Client: My target is a DUF2470 domain-containing protein from a Gammaproteobacteria bacterium: MKKLSEDDKDGIIEHMNSDHPDAVLLYLRHYAKLPLSESGVIVDVEENEIKVKATIRNKNSGELKNAMVVIPLIRRVETIKEAEHVMVEMFLAAKKALEV

The starting binder is this nanobody: EVQLVESGGGLVQAGGSLGLSCSASGLISSSSVGGWYRQAPGKQREFVARIVLGDITRYADTVKGRFTISRDNAKNTVYLQMNSLKPEDTAVYYCSSVQPGGYQYWGQGTLVTVSS

The two are predicted to dock like this:
Amino acid sequence: MKKLSEDDKDGIIEHMNSDHPDAVLLYLRHYAKLPLSESGVIVDVEENEIKVKATIRNKNSGELKNAMVVIPLIRRVETIKEAEHVMVEMFLAAKKALEV
Amino acid sequence: EVQLVESGGGLVQAGGSLGLSCSASGLISSSSVGGWYRQAPGKQREFVARIVLGDITRYADTVKGRFTISRDNAKNTVYLQMNSLKPEDTAVYYCSSVQPGGYQYWGQGTLVTVSS
Repeated sequence: MKKLSEDDKDGIIEHMNSDHPDAVLLYLRHYAKLPLSESGVIVDVEENEIKVKATIRNKNSGELKNAMVVIPLIRRVETIKEAEHVMVEMFLAAKKALEV
Repeated sequence: EVQLVESGGGLVQAGGSLGLSCSASGLISSSSVGGWYRQAPGKQREFVARIVLGDITRYADTVKGRFTISRDNAKNTVYLQMNSLKPEDTAVYYCSSVQPGGYQYWGQGTLVTVSS
């Protein structure tokens, strides 16, 4: 069974956190149902999910807290190219769903 | 271009501790992904630890709780503190860095030998 190498995961993580923090935020808000998320950092990528350290505002207190959030990918990915396509697809779907 | 140089490897008894350093010859972006990998004789190189934006860390299950990755961006250096070492930790340890633009750099490796 094909798997992302740890080298591939490192590259995906760097690219998304550096160039696409907006996408990571939308993944939290839409797929993880965390509308009060203020930011997120991808810390791990697997073939069927990503793990994000999210900064989330408490609705009542206004206090920020961090949480580790697992976001399922809409499809299994086995290569960097597949991961790029899936993450773009998820971003566009989240943008449409959240009307942004 | 970035060159990575590991140091701190050596011979240590089981149960002991050893700290590894990885110095970079160029500026390291704060958004870079730093990592440590290891390769034991006759085995494939395996993931040990990574440190990402915001100094958030991730570890292989086999080292979790015993190893700590950290970095000092002002010194362009990534560290691996290894505690409670076991003979199974014997390997050549490589540091890596993924910089903006997707370039991945590797060090030459430093040998860690843990005697039983």

How does it sit?

Consultant: It covers a target helix and the neighbouring strands. With each chain numbered sequentially, binder R50 forms salt bridges with target E6, D10 and D44, while framework Y37 hydrogen-bonds to D10. Binder V52, L53 and I56 in CDR2 cover a hydrophobic patch of target I13, V41 and V43, and V98 in CDR3 rests against target D10 and E14. All structures and outcomes here are computed predictions, untested by experiment.

Client: What if the binder takes R to Y at position 50 and P to R at position 100?

Consultant: That is a poorer predicted binder than the start, which remains the baseline. It has no reliable placement. Neutral tyrosine cannot replace R50's salt bridges, a plausible cause, though CDR3 changes too.

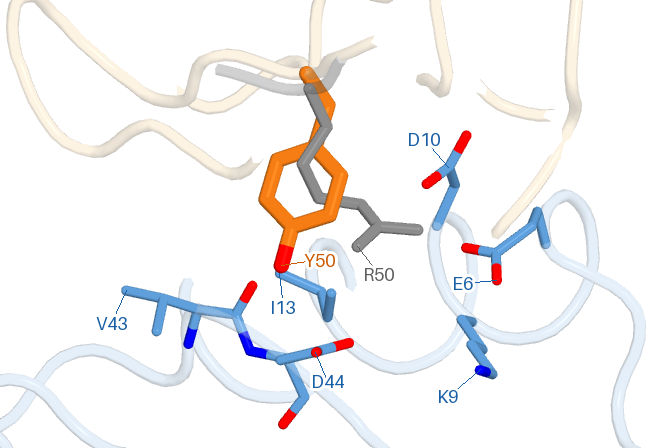
R to Y at position 50, overlaid on the earlier pose near target E6, D10 and D44, with the old side chain gray, the new orange and target residues blue. Here and below, any dashes link polar atoms that lie close in one sampled model; a bond that most other predictions lack is treated as absent in the text.

Client: And R to S at position 50, L to I at position 53 and P to S at position 100?

Consultant: The predicted binder is far poorer, with an uncertain pose. Serine lacks the charge and reach that R50 offers the target's acids, but the mutations' effects cannot be separated.

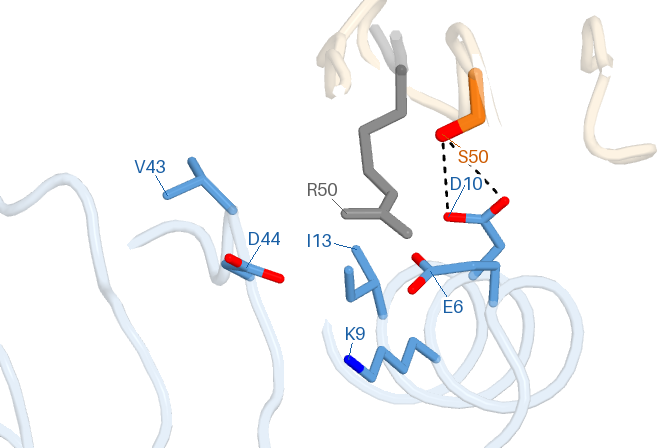
R to S at position 50, with target E6, D10 and D44.

Client: What about V to Y at position 52, V to S at position 98 and G to Y at position 102?

Consultant: This gives a far poorer predicted binder, with no dependable pose. Tyrosine may crowd target I13 and V43 where V52 fits, and serine offers less surface than V98 to target D10 and E14.

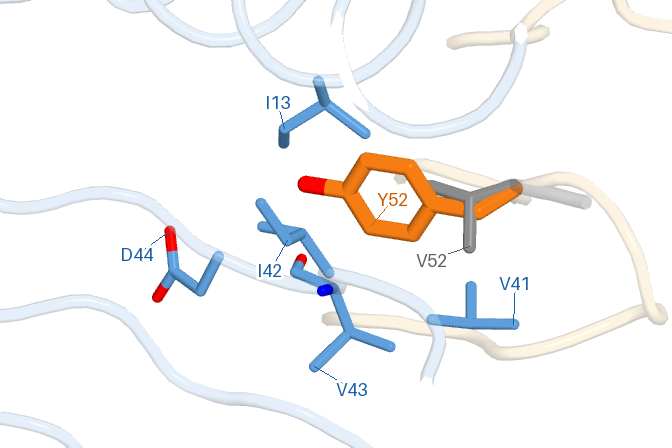
V to Y at position 52, overlaid on the earlier pose near target I13 and V43.

Client: P to G at position 100, alone?

Consultant: It is a better predicted binder and becomes the baseline. P100 only grazes target E14, whereas the backbones of G100 and G102 now hydrogen-bond to it. Glycine has the amide hydrogen proline lacks, and its flexibility probably helps the loop settle around the carboxylate.

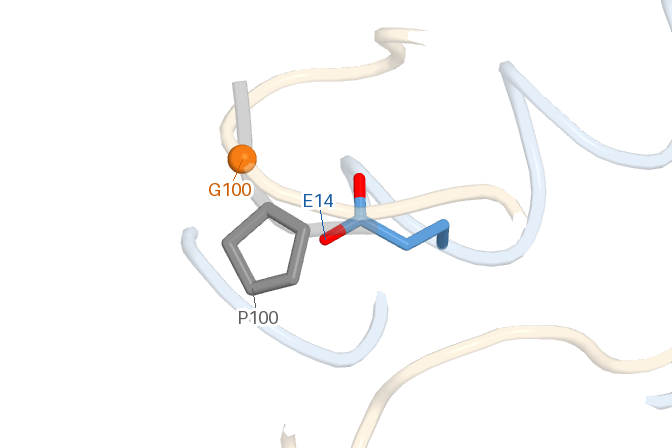
P to G at position 100, with target E14.

Client: Then V to E at position 98, G to R at position 100 and G to T at position 102?

Consultant: The result is a far poorer predicted binder that cannot be placed reliably. Glutamate would put negative charge beside target D10 and E14, and replacing both glycines may distort the loop that holds E14.

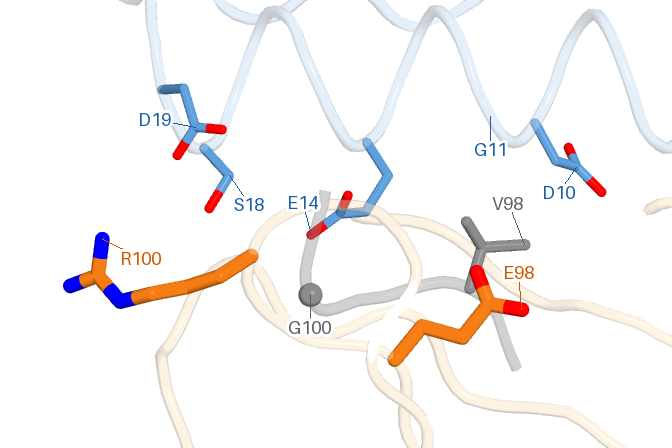
V to E at position 98 and G to R at position 100, with target D10, E14 and D19.

Client: How about R to K at position 58?

Consultant: That makes a better predicted binder, and the new baseline. Lysine keeps the salt bridge to target D44 and adds one to E46, while exchanging a nearby like charge, target K51, for K9. Binder R50 also gains a hydrogen bond to the target's E6 backbone. Lysine seems to fit this acidic cluster better.

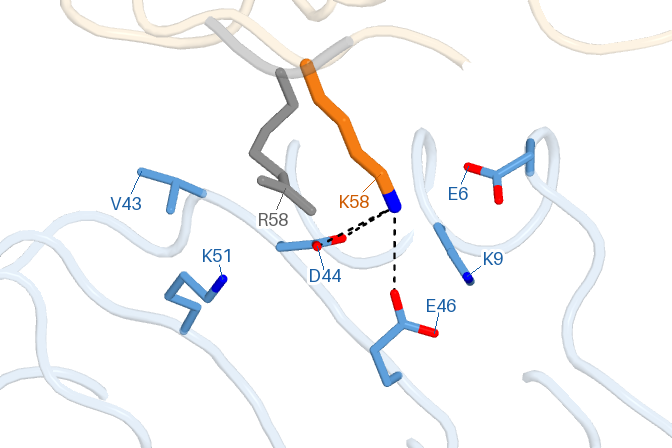
R to K at position 58, with target K9, D44, E46 and K51.

Client: S to T at position 31, R to Q at position 50 and I to T at position 56?

Consultant: Together they yield a far poorer predicted binder, without a trustworthy pose. Glutamine removes R50's charge, and threonine shrinks the hydrophobic surface that I56 lays against target V41, V43 and K53. Either could matter.

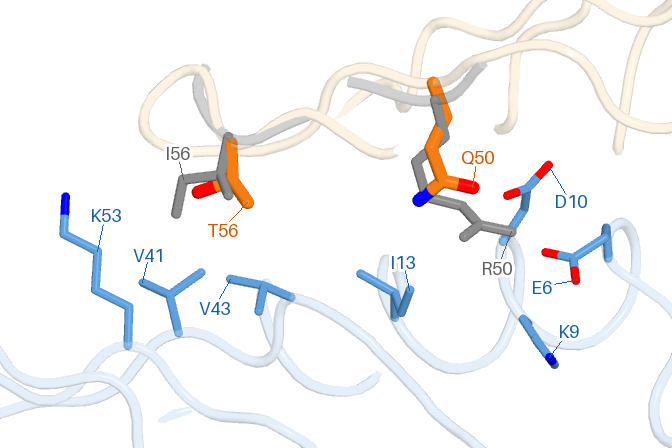
R to Q at position 50 and I to T at position 56, overlaid on the earlier pose near target E6, D10 and V43.

Client: S to R at position 31, L to I at position 53 and G to S at position 102?

Consultant: This is a poorer predicted binder. Binder R31 still touches target S18, and I53 still meets N17 and V41. However, S102 loses glycine's backbone bond to target E14, and R50 loses its bond to the E6 backbone. Those losses may explain the drop.

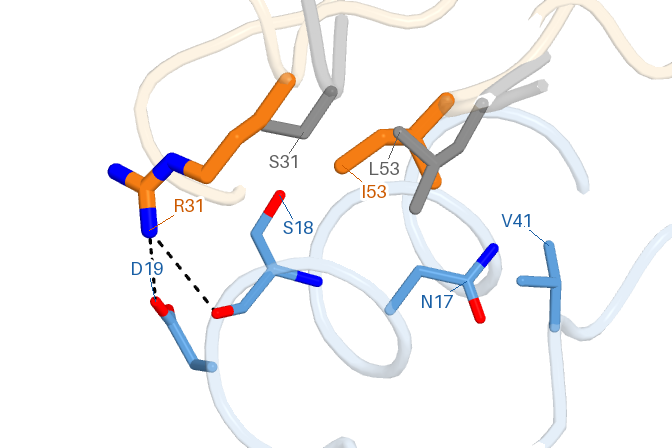
S to R at position 31 and L to I at position 53, with target N17, S18 and V41.

Client: What happens with S to F at position 31 and S to A at position 32?

Consultant: The variant is a far poorer predicted binder, and its pose is unclear. These CDR1 serines only lie against target S18 and brush E14, so the contacts do not explain the fall.

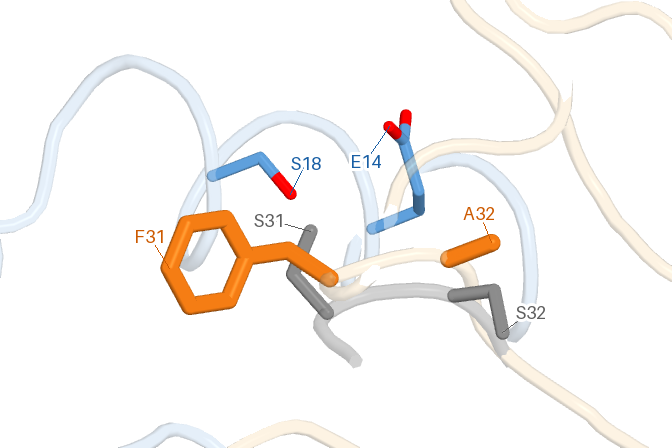
S to F at position 31 and S to A at position 32, with target E14 and S18.

Client: G to M at position 34, V to I at position 52 and Q to R at position 104?

Consultant: A better predicted binder emerges, and all three carry forward. Where Q104 merely touches target D7, arginine bonds to its backbone and forms a salt bridge with D10. Binder I52 keeps valine's contacts with target I13 and V43, and M34 makes no steady contact. Binder K58 gains a salt bridge to target E6, and the G101 backbone bonds to E14. The added charge is a plausible contributor, but is not isolated.

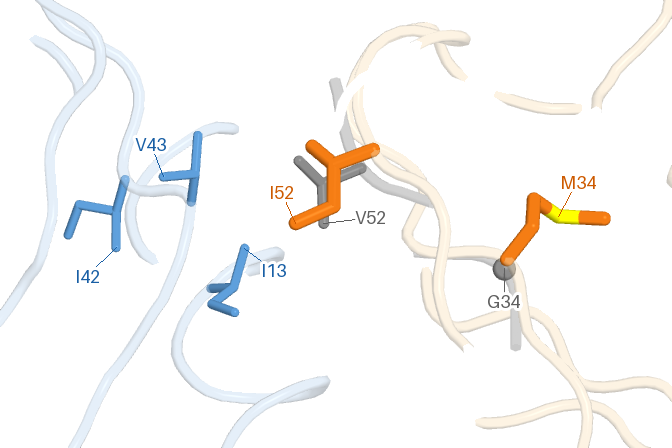
V to I at position 52 and G to M at position 34, with target I13 and V43.

Client: S to F at position 31 with G to F at position 54?

Consultant: This pair is a better predicted binder and takes over as baseline. F31 touches target N17 and S18 as serine does, while F54 reaches target V41, which glycine does not. Extra hydrophobic cover may help. Evidently F31 is acceptable here, despite its earlier pairing with A32.

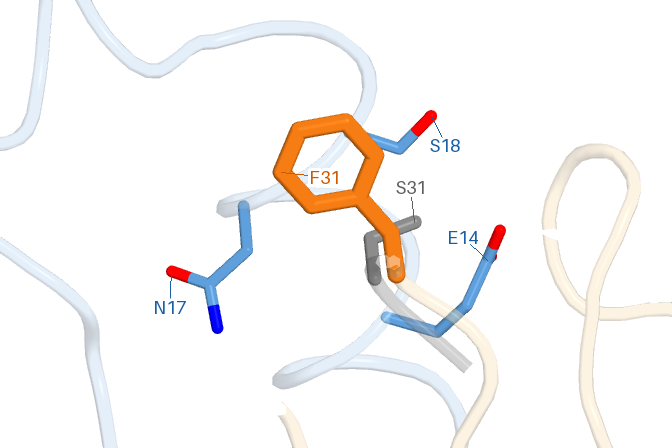
S to F at position 31, with target E14, N17 and S18.

Client: I to W at position 56?

Consultant: Tryptophan makes a poorer predicted binder. It keeps target V43 but trades K53 for M68, and binder F31 replaces F54 against target V41. The large ring probably disturbs a patch that isoleucine already fits.

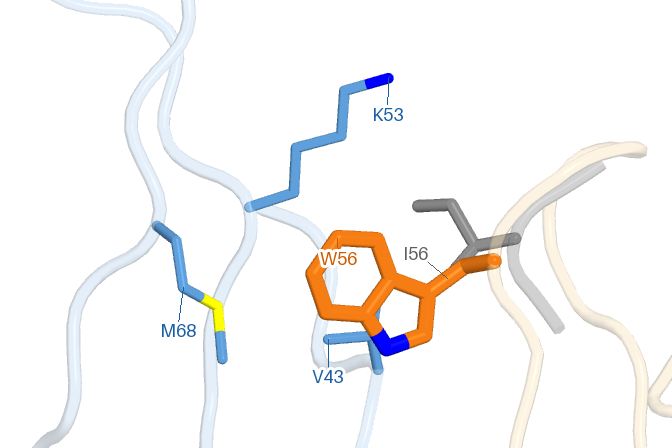
I to W at position 56, with target V43, K53 and M68.

Client: R to N at position 50?

Consultant: That alone produces a far poorer predicted binder, with no credible pose. Short, neutral asparagine cannot form arginine's salt bridges with target E6, D10 and D44, which suggests R50 anchors the interface.

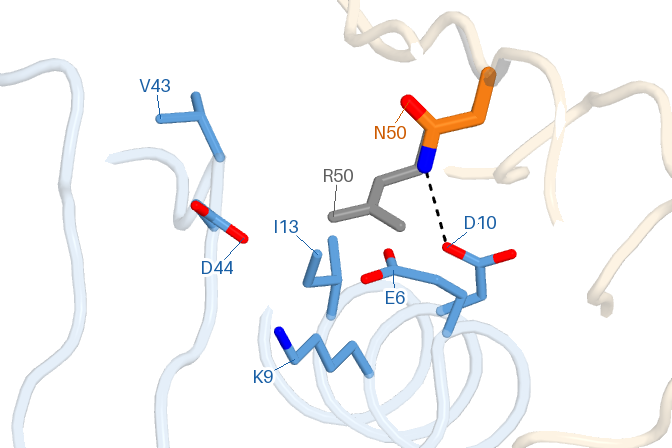
R to N at position 50, with target E6, D10 and D44.

Client: F to N at position 54, Y to I at position 103 and R to H at position 104?

Consultant: It is about as good a predicted binder, so the baseline stays. N54 leaves target V41, but binder F31 moves in, and position 103 has no steady contact either way. H104 loses the salt bridges to target D7 and D10, yet still touches D7 and bonds to its backbone. Neither F54 nor those bridges appears indispensable.

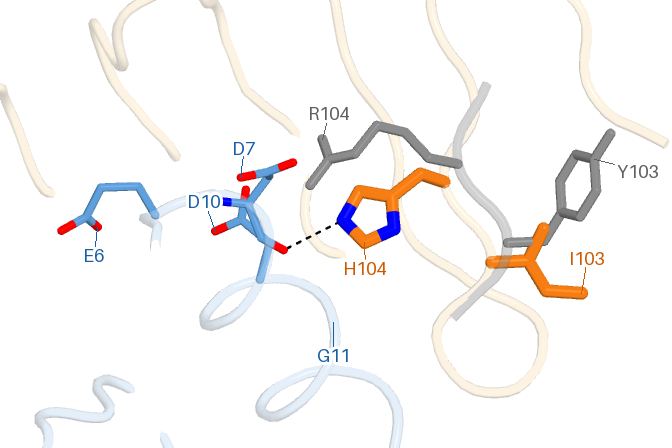
R to H at position 104 and Y to I at position 103, with target D7 and D10.

Client: G to N at position 100 and R to N at position 104?

Consultant: Here the predicted binder is far poorer. N100 retains the backbone bond to target E14, but N104 scarcely reaches D7, losing the backbone bond and salt bridges. Given the histidine variant, a close hold on D7 may matter more than charge, although N100 could also strain the loop.

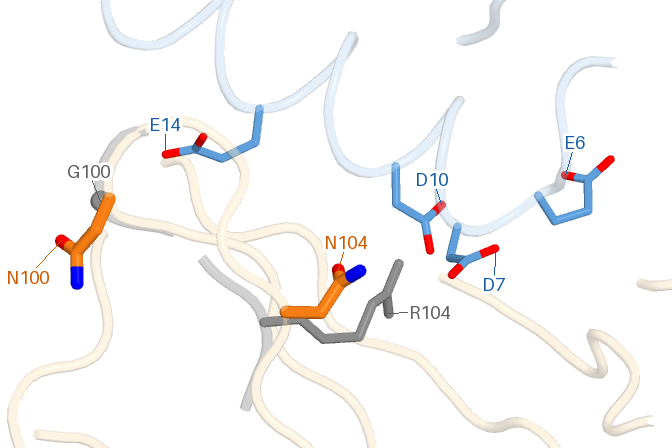
R to N at position 104 and G to N at position 100, with target D7, D10 and E14.

Client: S to R at position 30, S to A at position 32 and L to I at position 53?

Consultant: These give a better predicted binder and join the baseline. I53 sits against target V41, which leucine only skims in the preceding baseline. R30 makes no steady contact, and A32 brushes target E14 like serine. Closer packing may help, but A32 and I53 each appear in poorer variants too, so context seems important.

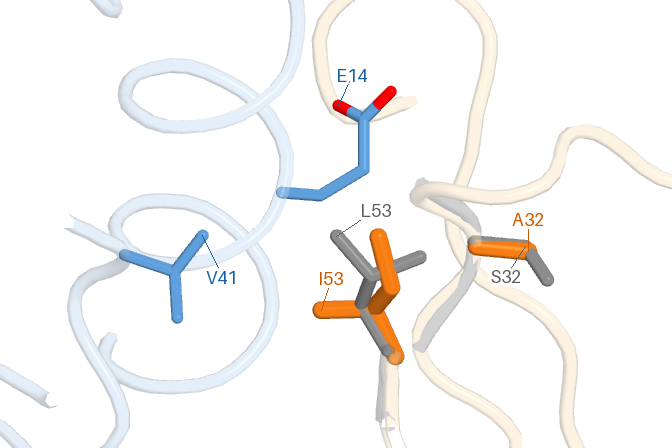
L to I at position 53 and S to A at position 32, with target E14 and V41.

Client: R to K at position 50, I to E at position 56 and V to L at position 98?

Consultant: That combination is a far poorer predicted binder. K50 bridges target E6 and D10 but misses D44. E56 gains a salt bridge to target K53, yet places a charge against hydrophobic V43. L98 adds target G11, while binder V33 loses target I13 and Y37 loses contacts with D7, suggesting a less snug fit.

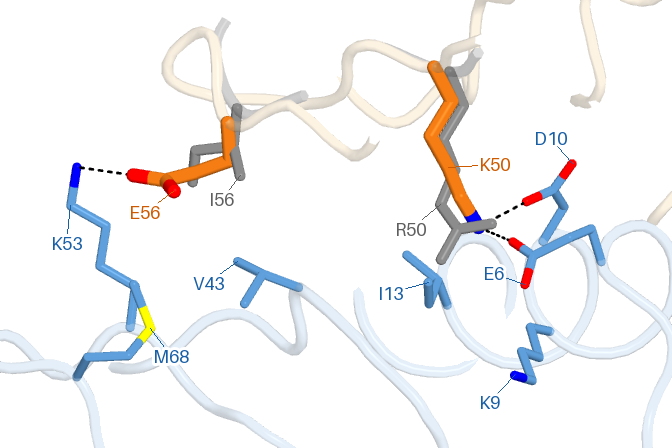
R to K at position 50 and I to E at position 56, with target E6, D10, V43 and K53.

Client: F to D at position 31, V to K at position 98 and G to R at position 102?

Consultant: It comes out a far poorer predicted binder. K98 and R102 form new salt bridges with target D7 and E84 respectively. But K98 gives up valine's contact with target E14, D31 leaves N17, and binder Y37 and R104 lose hydrogen bonds to D7. The new charges may displace more useful contacts.

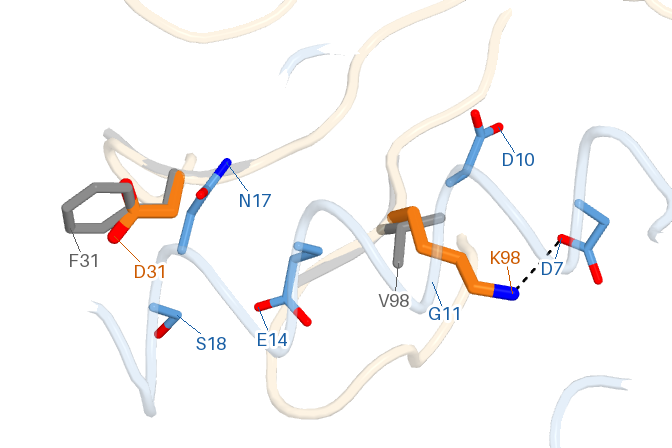
V to K at position 98 and F to D at position 31, with target D7, E14 and N17.

Client: Which design is best overall?

Consultant: The baseline that adds R30, A32 and I53 is a far better predicted binder than the start, with a confidently modelled interface: EVQLVESGGGLVQAGGSLGLSCSASGLISRFAVMGWYRQAPGKQREFVARIIIFDITKYADTVKGRFTISRDNAKNTVYLQMNSLKPEDTAVYYCSSVQGGGYRYWGQGTLVTVSS

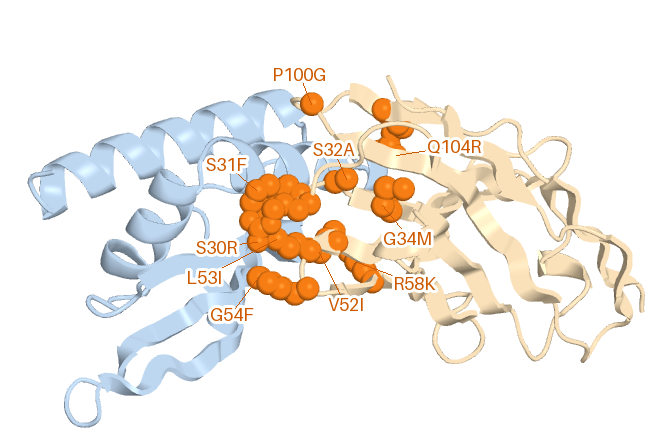
The final complex, with the target pale blue, the binder pale orange and side chains that differ from the start as orange spheres.

Client: So what does this target want?

Consultant: The predictions favor positive charge placed precisely on its acids: binder R50 across target E6, D10 and D44, and K58 by D44 and E46. Target D7 suits a close hold from binder Y37 and from arginine, or perhaps histidine, at 104. Target E14 suits backbone hydrogen bonds from glycines at binder positions 100 to 102, with compact V98 alongside. The patch of target I13, V41 and V43 favors medium-sized hydrophobic side chains, here isoleucines at binder positions 52, 53 and 56.

The predictions argue most directly against a short, neutral residue at 50, tryptophan at 56 and proline at 100. Replacing V98 or G102 also looks risky, though only combined mutations show it, and extra salt bridges do not seem to repay a disturbed fit.